The target was Cas2, a CRISPR-associated endoribonuclease from Spirochaetota, and the sequence modelled may be only one domain of it. Cas2 proteins work with Cas1 when new spacers are added to a CRISPR array.

Target sequence: MDFEENGKLISIDPFRNQDKISTKSEKWIVLYDIRDNKRLRKVAKIMENYGIRVQKSVFEIFASSDVIQRLRYRVQKVIMIDDYVLYINVCEEDWQKQIKYGVKACGYEQKDFQIL

The site was strongly basic. Its helices presented Lys38, Lys42, Lys45, Arg70, Arg72, Arg74 and Lys77, interspersed with the polar Asn49 and Gln76, the aromatic Tyr73, and the nonpolar Ile46 and Val78. A neighbouring loop added Ile79, Met80 and Ile81. A binder therefore faced many positive charges around smaller greasy patches.

The binder was an antibody Fv, with a heavy chain (HC) and a light chain (LC), each numbered sequentially from its own first residue.

Starting binder: VH: EVKLHQSGAELVNPGASVKISCKAPGYDFTYSFMEWVKQRPGHGLEWIGEIYPYDGGTNYNEKFKDKATFTADTSSNTAYMQLSSLTSDDSAVYYCAKSPFGYWGQGTTVTVSS VL: DIELTQSPSSMYASLGERVTITCKASQDIEDIINWFQQKPGKSPKTLIYHADSLADGVPSRFSGSGSGQDYSLIISSLEFEDMGIYYCLQDYDSPATFGGGTKLELK

The predicted pose of the binder on its target:
Amino acid sequence: MDFEENGKLISIDPFRNQDKISTKSEKWIVLYDIRDNKRLRKVAKIMENYGIRVQKSVFEIFASSDVIQRLRYRVQKVIMIDDYVLYINVCEEDWQKQIKYGVKACGYEQKDFQIL
Amino acid sequence: EVKLHQSGAELVNPGASVKISCKAPGYDFTYSFMEWVKQRPGHGLEWIGEIYPYDGGTNYNEKFKDKATFTADTSSNTAYMQLSSLTSDDSAVYYCAKSPFGYWGQGTTVTVSS
Amino acid sequence: DIELTQSPSSMYASLGERVTITCKASQDIEDIINWFQQKPGKSPKTLIYHADSLADGVPSRFSGSGSGQDYSLIISSLEFEDMGIYYCLQDYDSPATFGGGTKLELK
Repeated sequence: MDFEENGKLISIDPFRNQDKISTKSEKWIVLYDIRDNKRLRKVAKIMENYGIRVQKSVFEIFASSDVIQRLRYRVQKVIMIDDYVLYINVCEEDWQKQIKYGVKACGYEQKDFQIL
Repeated sequence: EVKLHQSGAELVNPGASVKISCKAPGYDFTYSFMEWVKQRPGHGLEWIGEIYPYDGGTNYNEKFKDKATFTADTSSNTAYMQLSSLTSDDSAVYYCAKSPFGYWGQGTTVTVSS
Repeated sequence: DIELTQSPSSMYASLGERVTITCKASQDIEDIINWFQQKPGKSPKTLIYHADSLADGVPSRFSGSGSGQDYSLIISSLEFEDMGIYYCLQDYDSPATFGGGTKLELK
């Protein structure tokens, strides 16, 4: 039995991976050092629309490259010459190797519970 | 000192193309967005778009996406805007500006003969 | 696109007068608004960035205020050299957009 998606026949081959670049979600870590409190709050607010804060100035973002490009352009409109932002794309293999301590703080993870 | 110097005035025929340069010494050109702005008499200022020289990433105003093309040369600290298929509506002064618009070039007047 | 409505489009003012120019955005732009001065035949000069931050080398008689959708540029005591056209710009969301300009002339 072949599987179908959107009315098209899809063949699944576990040993074959086509190198088709798509808009699938990628794993990103974004770090920043913003030298002004007003700009810092604006950058943090932007980041919160795209990902999850894991440190005061560190976010994990799961998004397509197009979304990341839009994030980068939004952030650059706020930052000034003395500010610093670093975007790190992490492949899935290395993402799965992360070792975290203290990551269960409230507000890090979305749960099935109601969010107010 | 940050100083943006643009190429000189252009007088061109309809349907031609023009390439405006913006030499941008005095700061880290590679890691700063370069903005492009159009000004016509009676039409105020219009944002054309921007380029990030490090990776060549661009954002175009939809109105100009088929008109303007940005490039940047990090070895010469120079940004470029090419305007294609020129018409009389493209006659204007064009500015480059360092993001976030803290420093502006002197402007380049483009005149499309009618 | 975010529209910026600048008021007035032109005005006359006397030396020493307090001048206020307003810029209203069609949506909240979270203080991501700049103010420019342009004199005849010159490129724009940035006065205020991010609603209220004075740019380097700009006289302290210039200030900016506002939040949300409503922003103002204020000249506390008008000087002769302040004649020209003033523009606001939002760079909160793409495409960046300018106000229509305010021409400031000596009475």

In the starting model, acidic side chains answered much of the target's charge. HC Glu35 and Glu50 formed salt bridges with Lys77, HC Asp55 with Arg72, LC Glu30 with Lys45, LC Asp31 and Asp52 with Lys38, and LC Asp91 with Lys77. HC Phe33 packed against Tyr73 and Gln76, while HC Pro100 and LC Tyr49 covered Met80. Every structure here was modelled, and each effect on binding was a computed judgement, drawn from how a structure prediction model rated the interface, not a measurement. In each round, replacements were made in the best design so far, called the parent.

The opening round paired HC Tyr52→Phe with LC Ile32→Val. In the parent, Tyr52, in CDR-H2, only grazed the target's Arg72, and Ile32, in CDR-L1, packed against Lys42. Together the replacements were expected to reduce affinity, so the parent stayed. The model did not settle on a reliable placement for the variant, so no new contacts could be read. Both side chains had become slightly smaller or less polar, but nothing showed which change mattered.

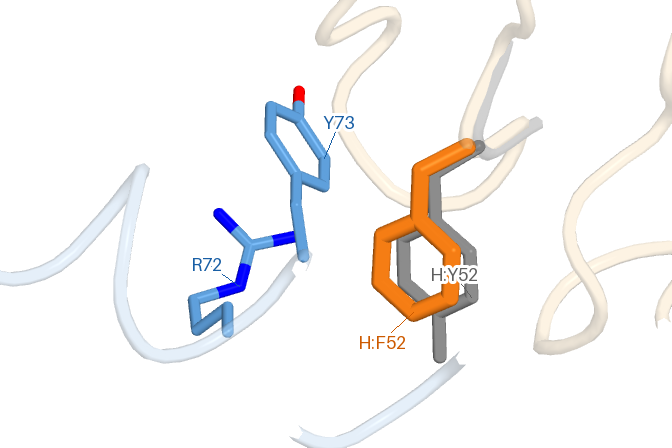
HC Tyr52→Phe near the target's Arg72 and Tyr73, with the old side chain in gray, the new one in orange and target residues in blue, laid onto the earlier design's pose. Here and below, any dashes link polar atoms that lie close in one sampled model; the description keeps to bonds found in a majority of the models.

Round two tested LC Ser53→Leu in CDR-L2. Ser53 had no lasting contact with the target. The replacement was expected to reduce affinity and was not kept. Again the variant had no dependable placement, so the contacts offered no explanation.

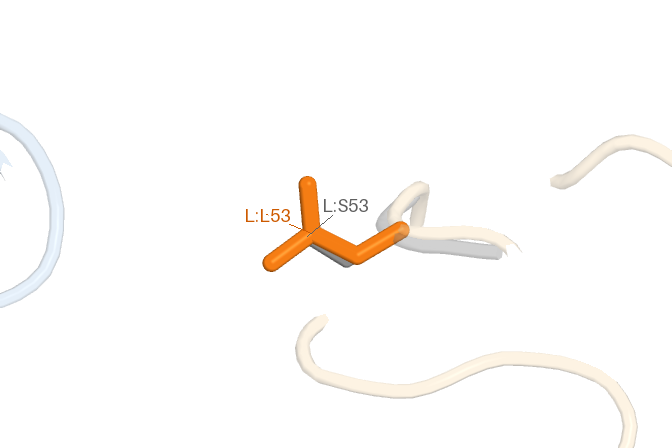
LC Ser53→Leu laid onto the earlier design's pose, with no target residue close enough to be drawn.

The next round returned to LC Ile32, still packed against Lys42, and made the single replacement Ile32→Phe. This was expected to enhance affinity, and the variant became the parent. Phe32 packed against Lys42, Ile46, Arg74, Lys77 and Val78, a far wider reach than isoleucine had. The pose shifted too: HC Phe33 gained packing on Lys77, while HC Asp55 lost its salt bridge with Arg72 and LC Asp91 lost its own with Lys77. The likely reason for the gain was that a large aromatic ring could cover both the greasy residues and the carbon chains of the basic ones.

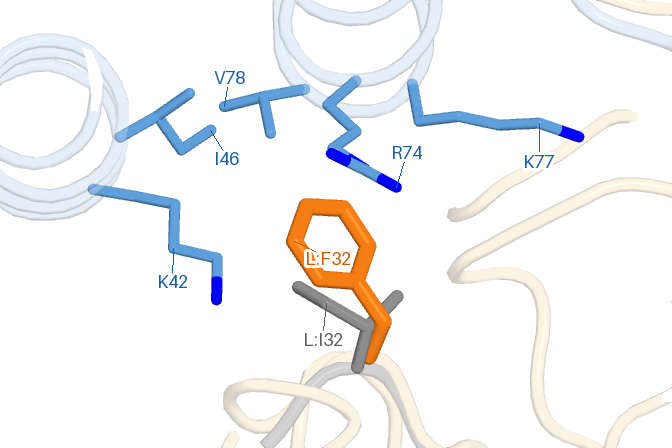
LC Ile32→Phe beside the target's Lys42, Ile46, Arg74, Lys77 and Val78, with the old binder laid onto the new pose.

Round four moved to CDR-H1 with HC Asp28→Val. Asp28 made only slight contact with the target's Ile81. The replacement was expected to reduce affinity, and the parent was retained. Val28 touched Ile81 just as lightly, but the pose shifted, and LC Glu30 lost its hydrogen bonds to Lys42 and Asn49. Removing a negative charge facing a basic surface may have contributed.

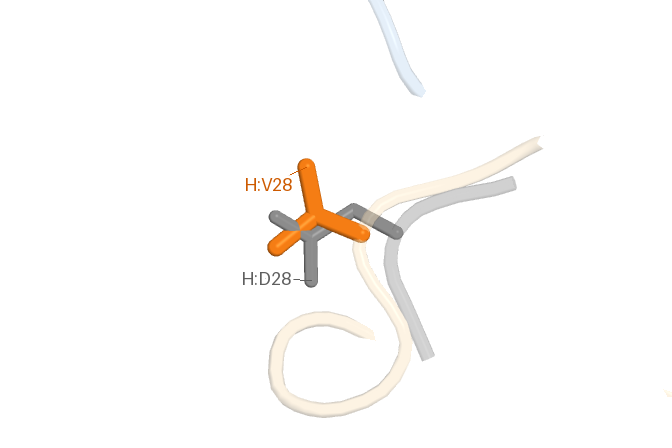
HC Asp28→Val with the old binder laid onto the new pose and no target residue close enough to be drawn.

Round five tried LC Asp91→Asn in CDR-L3. In the parent, Asp91 packed against Lys77. The replacement was expected to reduce affinity, so Asp91 remained. Asn91 still packed against Lys77, so the local contact did not explain the result. Elsewhere, HC Phe33 lost its packing on Lys77 and LC Phe32 its packing on Lys42, which may have offset new contacts from HC Ser99 and Pro100 to Lys77.

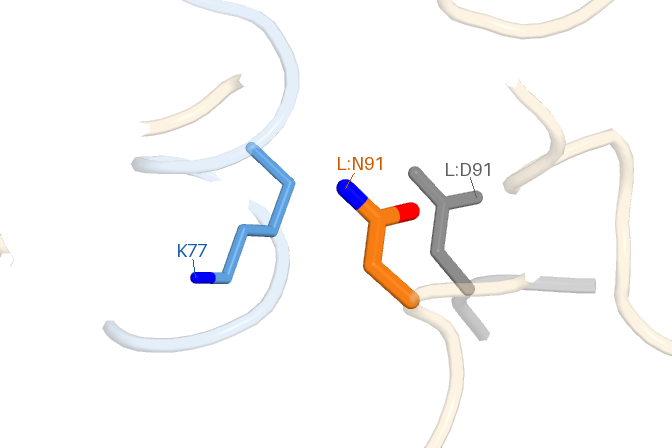
LC Asp91→Asn beside the target's Lys77.

Round six made LC Glu30→Gln in CDR-L1. Glu30 held Lys42 through its backbone and hydrogen-bonded to Asn49. Predicted affinity was essentially unchanged, and the parent stayed as it was. Gln30 kept the bond to Asn49 but lost the backbone one to Lys42, while LC His50 gained hydrogen bonds to that lysine. Glutamine is close to glutamate in size and still polar, which probably explains why it was tolerated.

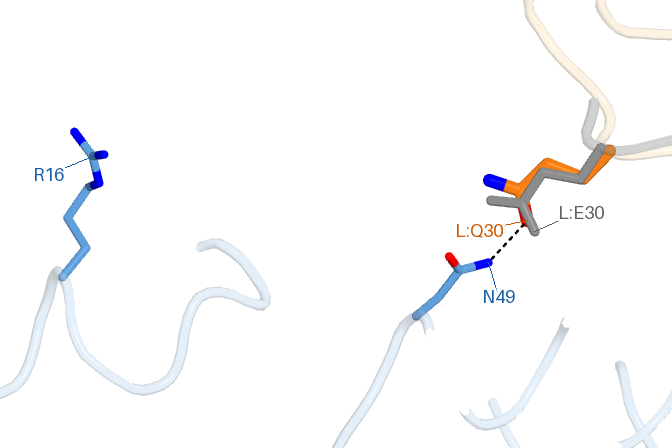
LC Glu30→Gln near the target's Arg16 and Asn49.

Round seven combined HC Gly56→Asp in CDR-H2 with HC Phe101→Leu in CDR-H3. Neither old residue had a lasting target contact. The pair was expected to enhance affinity, and both replacements were carried forward. Asp56 still made no steady contact, and Leu101 only brushed Met80. The shifted pose, however, let the neighbouring HC Asp55 regain its salt bridge with Arg72 and add a hydrogen bond to Tyr73. An extra acidic residue near a basic surface was a plausible help, but the two replacements were not separated.

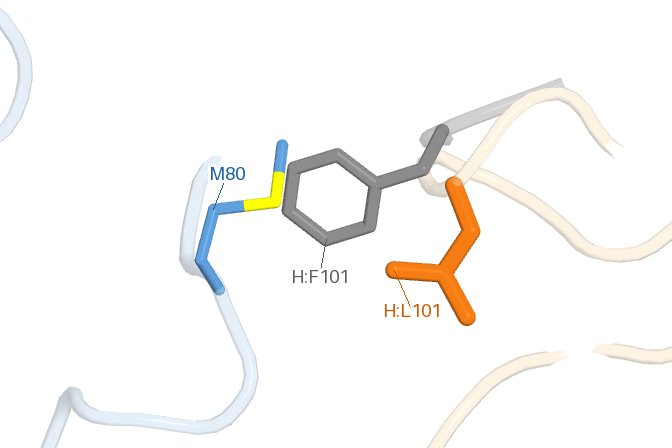
HC Phe101→Leu near the target's Met80, with the old binder laid onto the new pose.

Round eight made three replacements in CDR3 loops: HC Ser99→Thr, LC Asp91→Asn and LC Ser94→Pro. In the parent, Ser99 and Asp91 each touched Lys77 lightly, and Ser94 had no steady contact. The trio was expected to enhance affinity and became part of the new parent. Thr99 and Asn91 now packed against Lys77, and Pro94 packed against Tyr73. HC Glu50 regained contact with Tyr73, though HC Asp55 again lost Arg72. The extra nonpolar surface of threonine and proline may have helped, but the credit belonged to the group. Asn91, unfavourable alone in an earlier parent, was acceptable in this company.

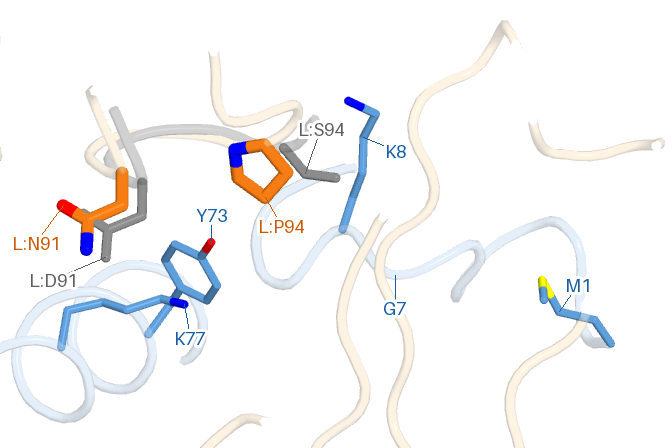
LC Asp91→Asn and Ser94→Pro near the target's Met1, Gly7, Lys8, Tyr73 and Lys77.

Round nine reversed the two light-chain changes, LC Asn91→Asp and LC Pro94→Ser, while leaving HC Thr99 in place. The parent's Asn91 packed against Lys77 and its Pro94 against Tyr73. The reversal was expected to reduce affinity, and the parent was kept. Asp91 fell back to a light touch on Lys77, and Ser94 lost contact with the target. Lost packing was the likely cause, and the light-chain pair evidently mattered to the prediction, although its two members remained unseparated.

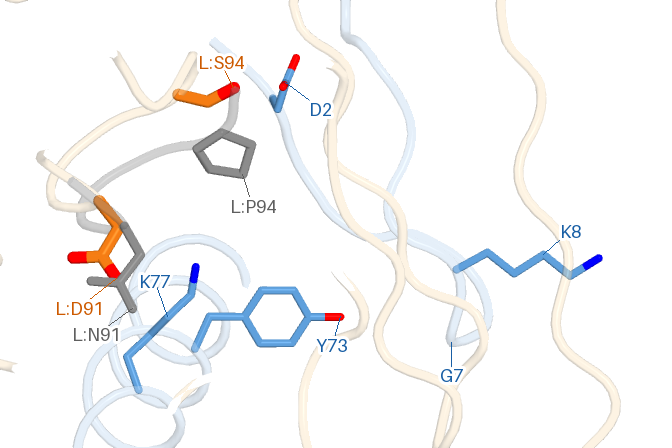
LC Asn91→Asp and Pro94→Ser near the target's Asp2, Gly7, Lys8, Tyr73 and Lys77.

Round ten tested HC Tyr31→Asn in CDR-H1. Tyr31 used its backbone to hydrogen-bond with the target's Gln76. The replacement left predicted affinity about level, and the parent was unchanged. Asn31 made the same backbone hydrogen bond, which does not depend directly on the side chain.

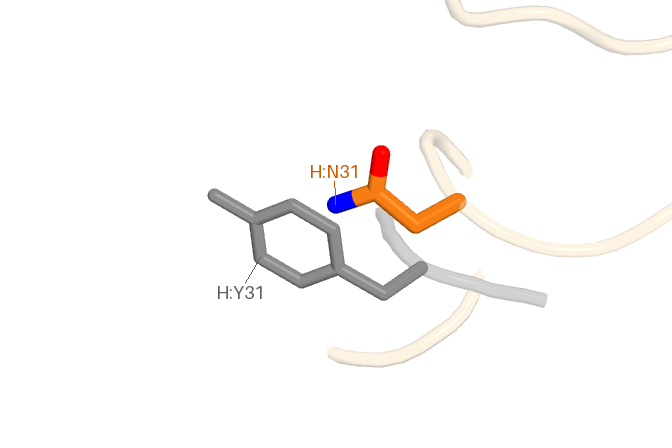
HC Tyr31→Asn, with no target residue close enough to be drawn.

Round eleven joined LC Asp52→Lys in CDR-L2 to LC Asn91→Leu. Asp52 bound Lys38 through its backbone and formed salt bridges with Lys38 and Lys42, while Asn91 packed against Lys77. The pair was expected to reduce affinity greatly, and neither replacement was adopted. Lys52 held no steady target contact, though Leu91 still packed against Lys77. Placing a positive charge where the target offered two lysines probably caused repulsion, but leucine's share was unknown.

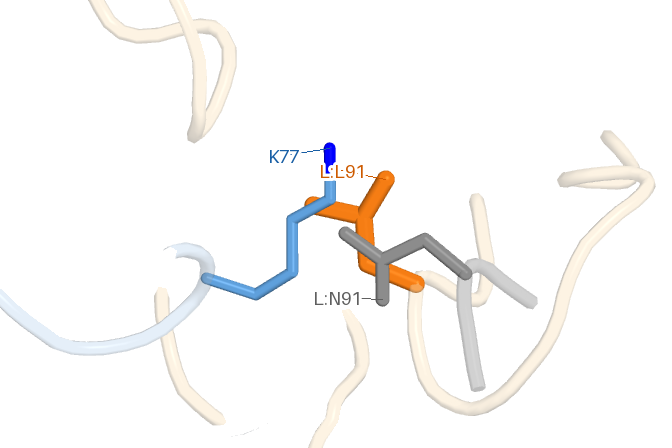
LC Asn91→Leu beside the target's Lys77.

Round twelve brought together HC Leu101→Met, LC Phe32→Trp and LC Asp93→Phe. Leu101 packed against Met80, Phe32 covered Ile46, Arg74, Lys77 and Val78, and Asp93 formed a salt bridge with Arg74. The combination was expected to reduce affinity sharply, leaving the parent in place. Trp32 kept all four of the phenylalanine's contacts, but Met101 had none, and Phe93 gave up the salt bridge to pack on Phe15. LC Asp52 also lost its hold on Lys38. Losing acidic pairing with a basic target was a likely contributor, though no single replacement could be blamed.

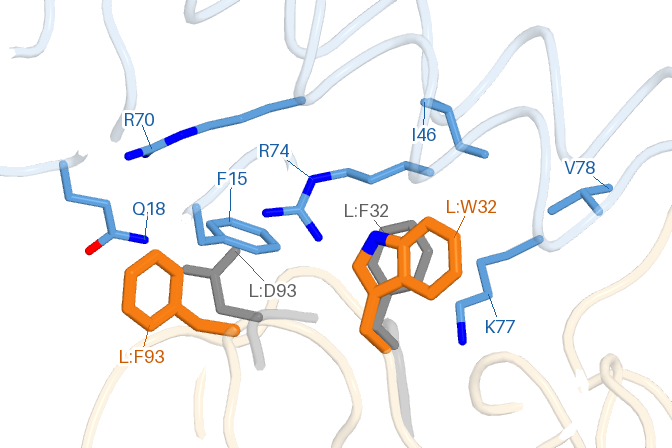
LC Phe32→Trp and Asp93→Phe near the target's Phe15, Gln18, Ile46, Arg70, Arg74, Lys77 and Val78, with the old binder laid onto the new pose.

Round thirteen changed only LC Phe32→Leu. The phenylalanine packed against Ile46, Arg74, Lys77 and Val78. Its replacement was expected to reduce affinity by a large margin, so Phe32 stayed. Leu32 packed only against Arg74. New hydrogen bonds from LC His50 and Tyr92 did not make up the difference. Leucine is greasy but smaller and not aromatic, so it probably could not cover the same patch.

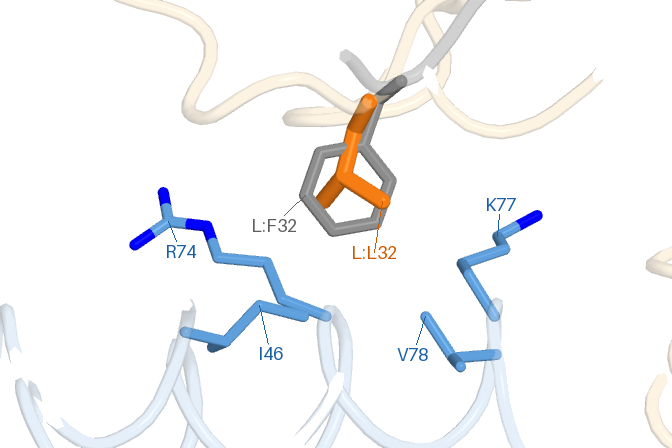
LC Phe32→Leu near the target's Ile46, Arg74, Lys77 and Val78.

Round fourteen paired LC Glu30→Leu with LC Pro95→Gln. Glu30 hydrogen-bonded to Asn49, and Pro95 had no steady contact. Together they were expected to reduce affinity, and the parent stood. Leu30 merely grazed Lys45 and Asn49, and Gln95 remained without contact. Leucine's side chain cannot hydrogen-bond to Asn49, a plausible reason for the loss, but the change at 95 could not be excluded.

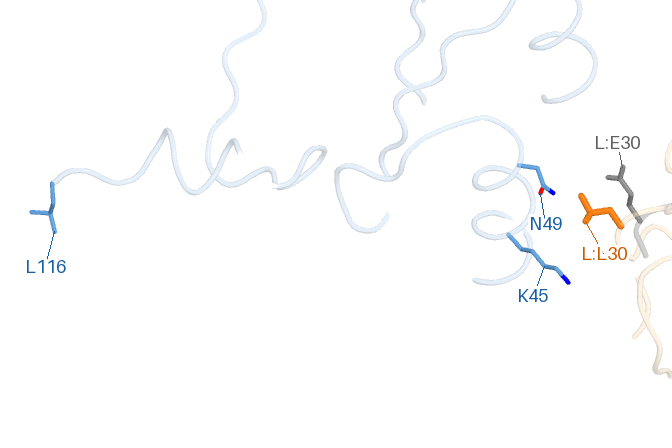
LC Glu30→Leu near the target's Lys45, Asn49 and Leu116.

Round fifteen put a large ring at the light chain's Lys77 contact, LC Asn91→Trp. Asn91 packed against that lysine. The replacement was expected to reduce affinity and was set aside. Trp91 also packed against Lys77, but LC Phe32 lost its packing on Lys77 and Val78. The tryptophan's bulk may have disturbed that neighbouring contact.

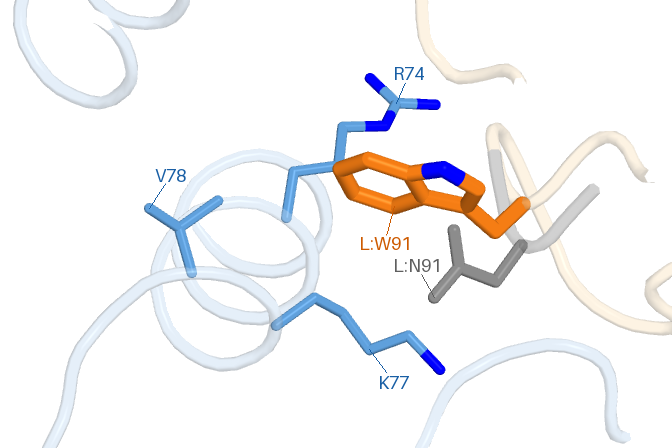
LC Asn91→Trp near the target's Arg74, Lys77 and Val78.

Round sixteen combined LC Phe32→Asn with LC Ser53→Val. Phe32 covered its usual four residues, while Ser53 lightly touched Lys38 and Lys42. The pair was expected to reduce affinity heavily, and the parent was kept. Asn32 only skimmed Arg74, although Val53 packed against Lys38. A small polar side chain probably could not replace the aromatic cover, but the two effects were not isolated.

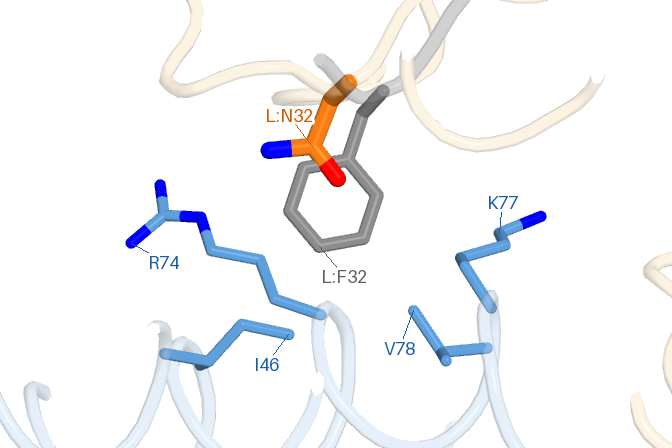
LC Phe32→Asn near the target's Ile46, Arg74, Lys77 and Val78.

Round seventeen revisited HC Tyr31, whose backbone hydrogen-bonded to Gln76, with Tyr31→Phe. Predicted affinity was again about the same, and the parent did not change. Phe31 only lightly touched Gln76, without the backbone bond. That bond therefore seemed to add little to the prediction.

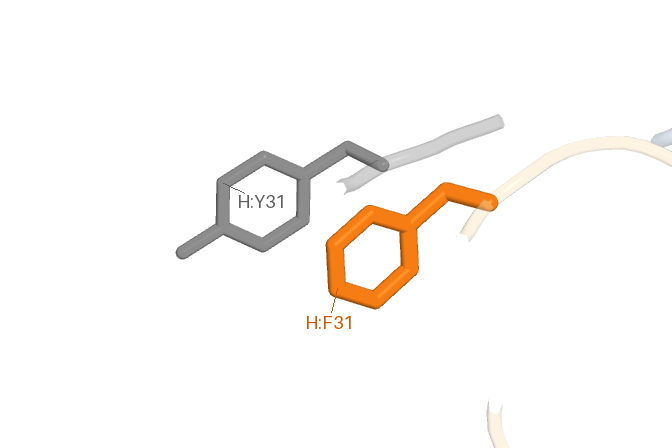
HC Tyr31→Phe, with no target residue close enough to be drawn.

Round eighteen paired LC Asp52→Glu with LC Tyr92→Gln. Asp52 bound Lys38 through its backbone and formed salt bridges with Lys38 and Lys42; Tyr92 packed against Arg74 and hydrogen-bonded to it through its backbone. The pair was expected to reduce affinity, and neither was adopted. Glu52 kept a salt bridge with Lys42 but lost Lys38, and Gln92 kept only the packing on Arg74. The longer acid may have fitted the two lysines less well, though the loss at 92 could also have counted.

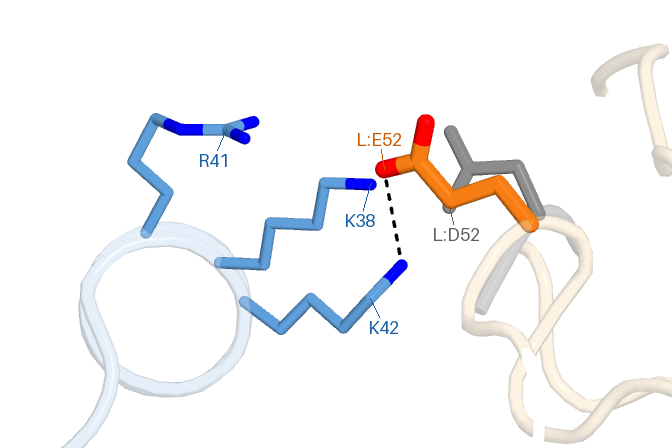
LC Asp52→Glu near the target's Lys38, Arg41 and Lys42.

The best design overall was the parent established in round eight. It carried HC Gly56→Asp, Ser99→Thr and Phe101→Leu, with LC Ile32→Phe, Asp91→Asn and Ser94→Pro, and was expected to enhance affinity greatly relative to the starting binder.

Final binder: VH: EVKLHQSGAELVNPGASVKISCKAPGYDFTYSFMEWVKQRPGHGLEWIGEIYPYDDGTNYNEKFKDKATFTADTSSNTAYMQLSSLTSDDSAVYYCAKTPLGYWGQGTTVTVSS VL: DIELTQSPSSMYASLGERVTITCKASQDIEDFINWFQQKPGKSPKTLIYHADSLADGVPSRFSGSGSGQDYSLIISSLEFEDMGIYYCLQNYDPPATFGGGTKLELK

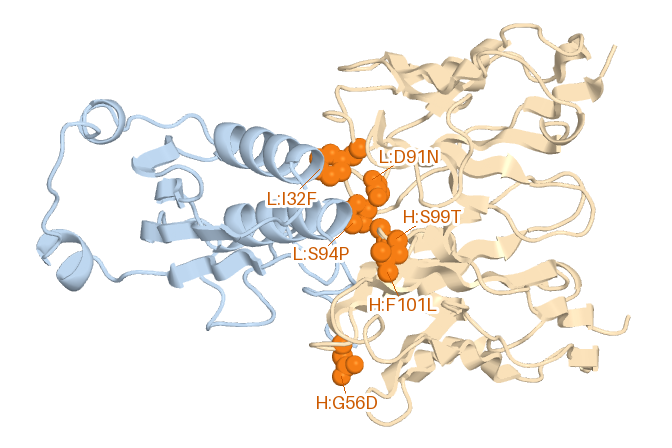
The whole final complex, with the target in pale blue, the binder in pale orange and the side chains that differ from the start as orange spheres.

For this target, the predictions favoured a large aromatic residue at the centre of the light chain's contact and acidic residues around it. The clearest lesson came from LC 32: phenylalanine improved on isoleucine, and leucine alone was much worse. Asparagine and tryptophan appeared only in poor combinations, so their own effects were less certain.

At LC 52, aspartate suited Lys38 and Lys42 best among the residues tried; lysine and even glutamate came with losses, each alongside another change. LC 30 appeared to need a polar side chain able to reach Asn49, with glutamate and glutamine about equal. LC Asp93, paired with Arg74, was worth keeping, though its replacement was tested only in a group. HC Glu35 and Glu50, both paired with Lys77, were never varied, so their importance was inferred from contacts alone. HC Asp28 was better left acidic than changed to valine.

Around Lys77 and Tyr73, the predictions favoured compact packing from HC Thr99, LC Asn91 and LC Pro94 as a set. Tryptophan at LC 91 was unfavourable, and the merit of asparagine there depended on its surroundings. HC 31 was permissive. The main things to avoid were added positive charge opposite the lysines, loss of acidic partners, and shrinking the aromatic residue at LC 32.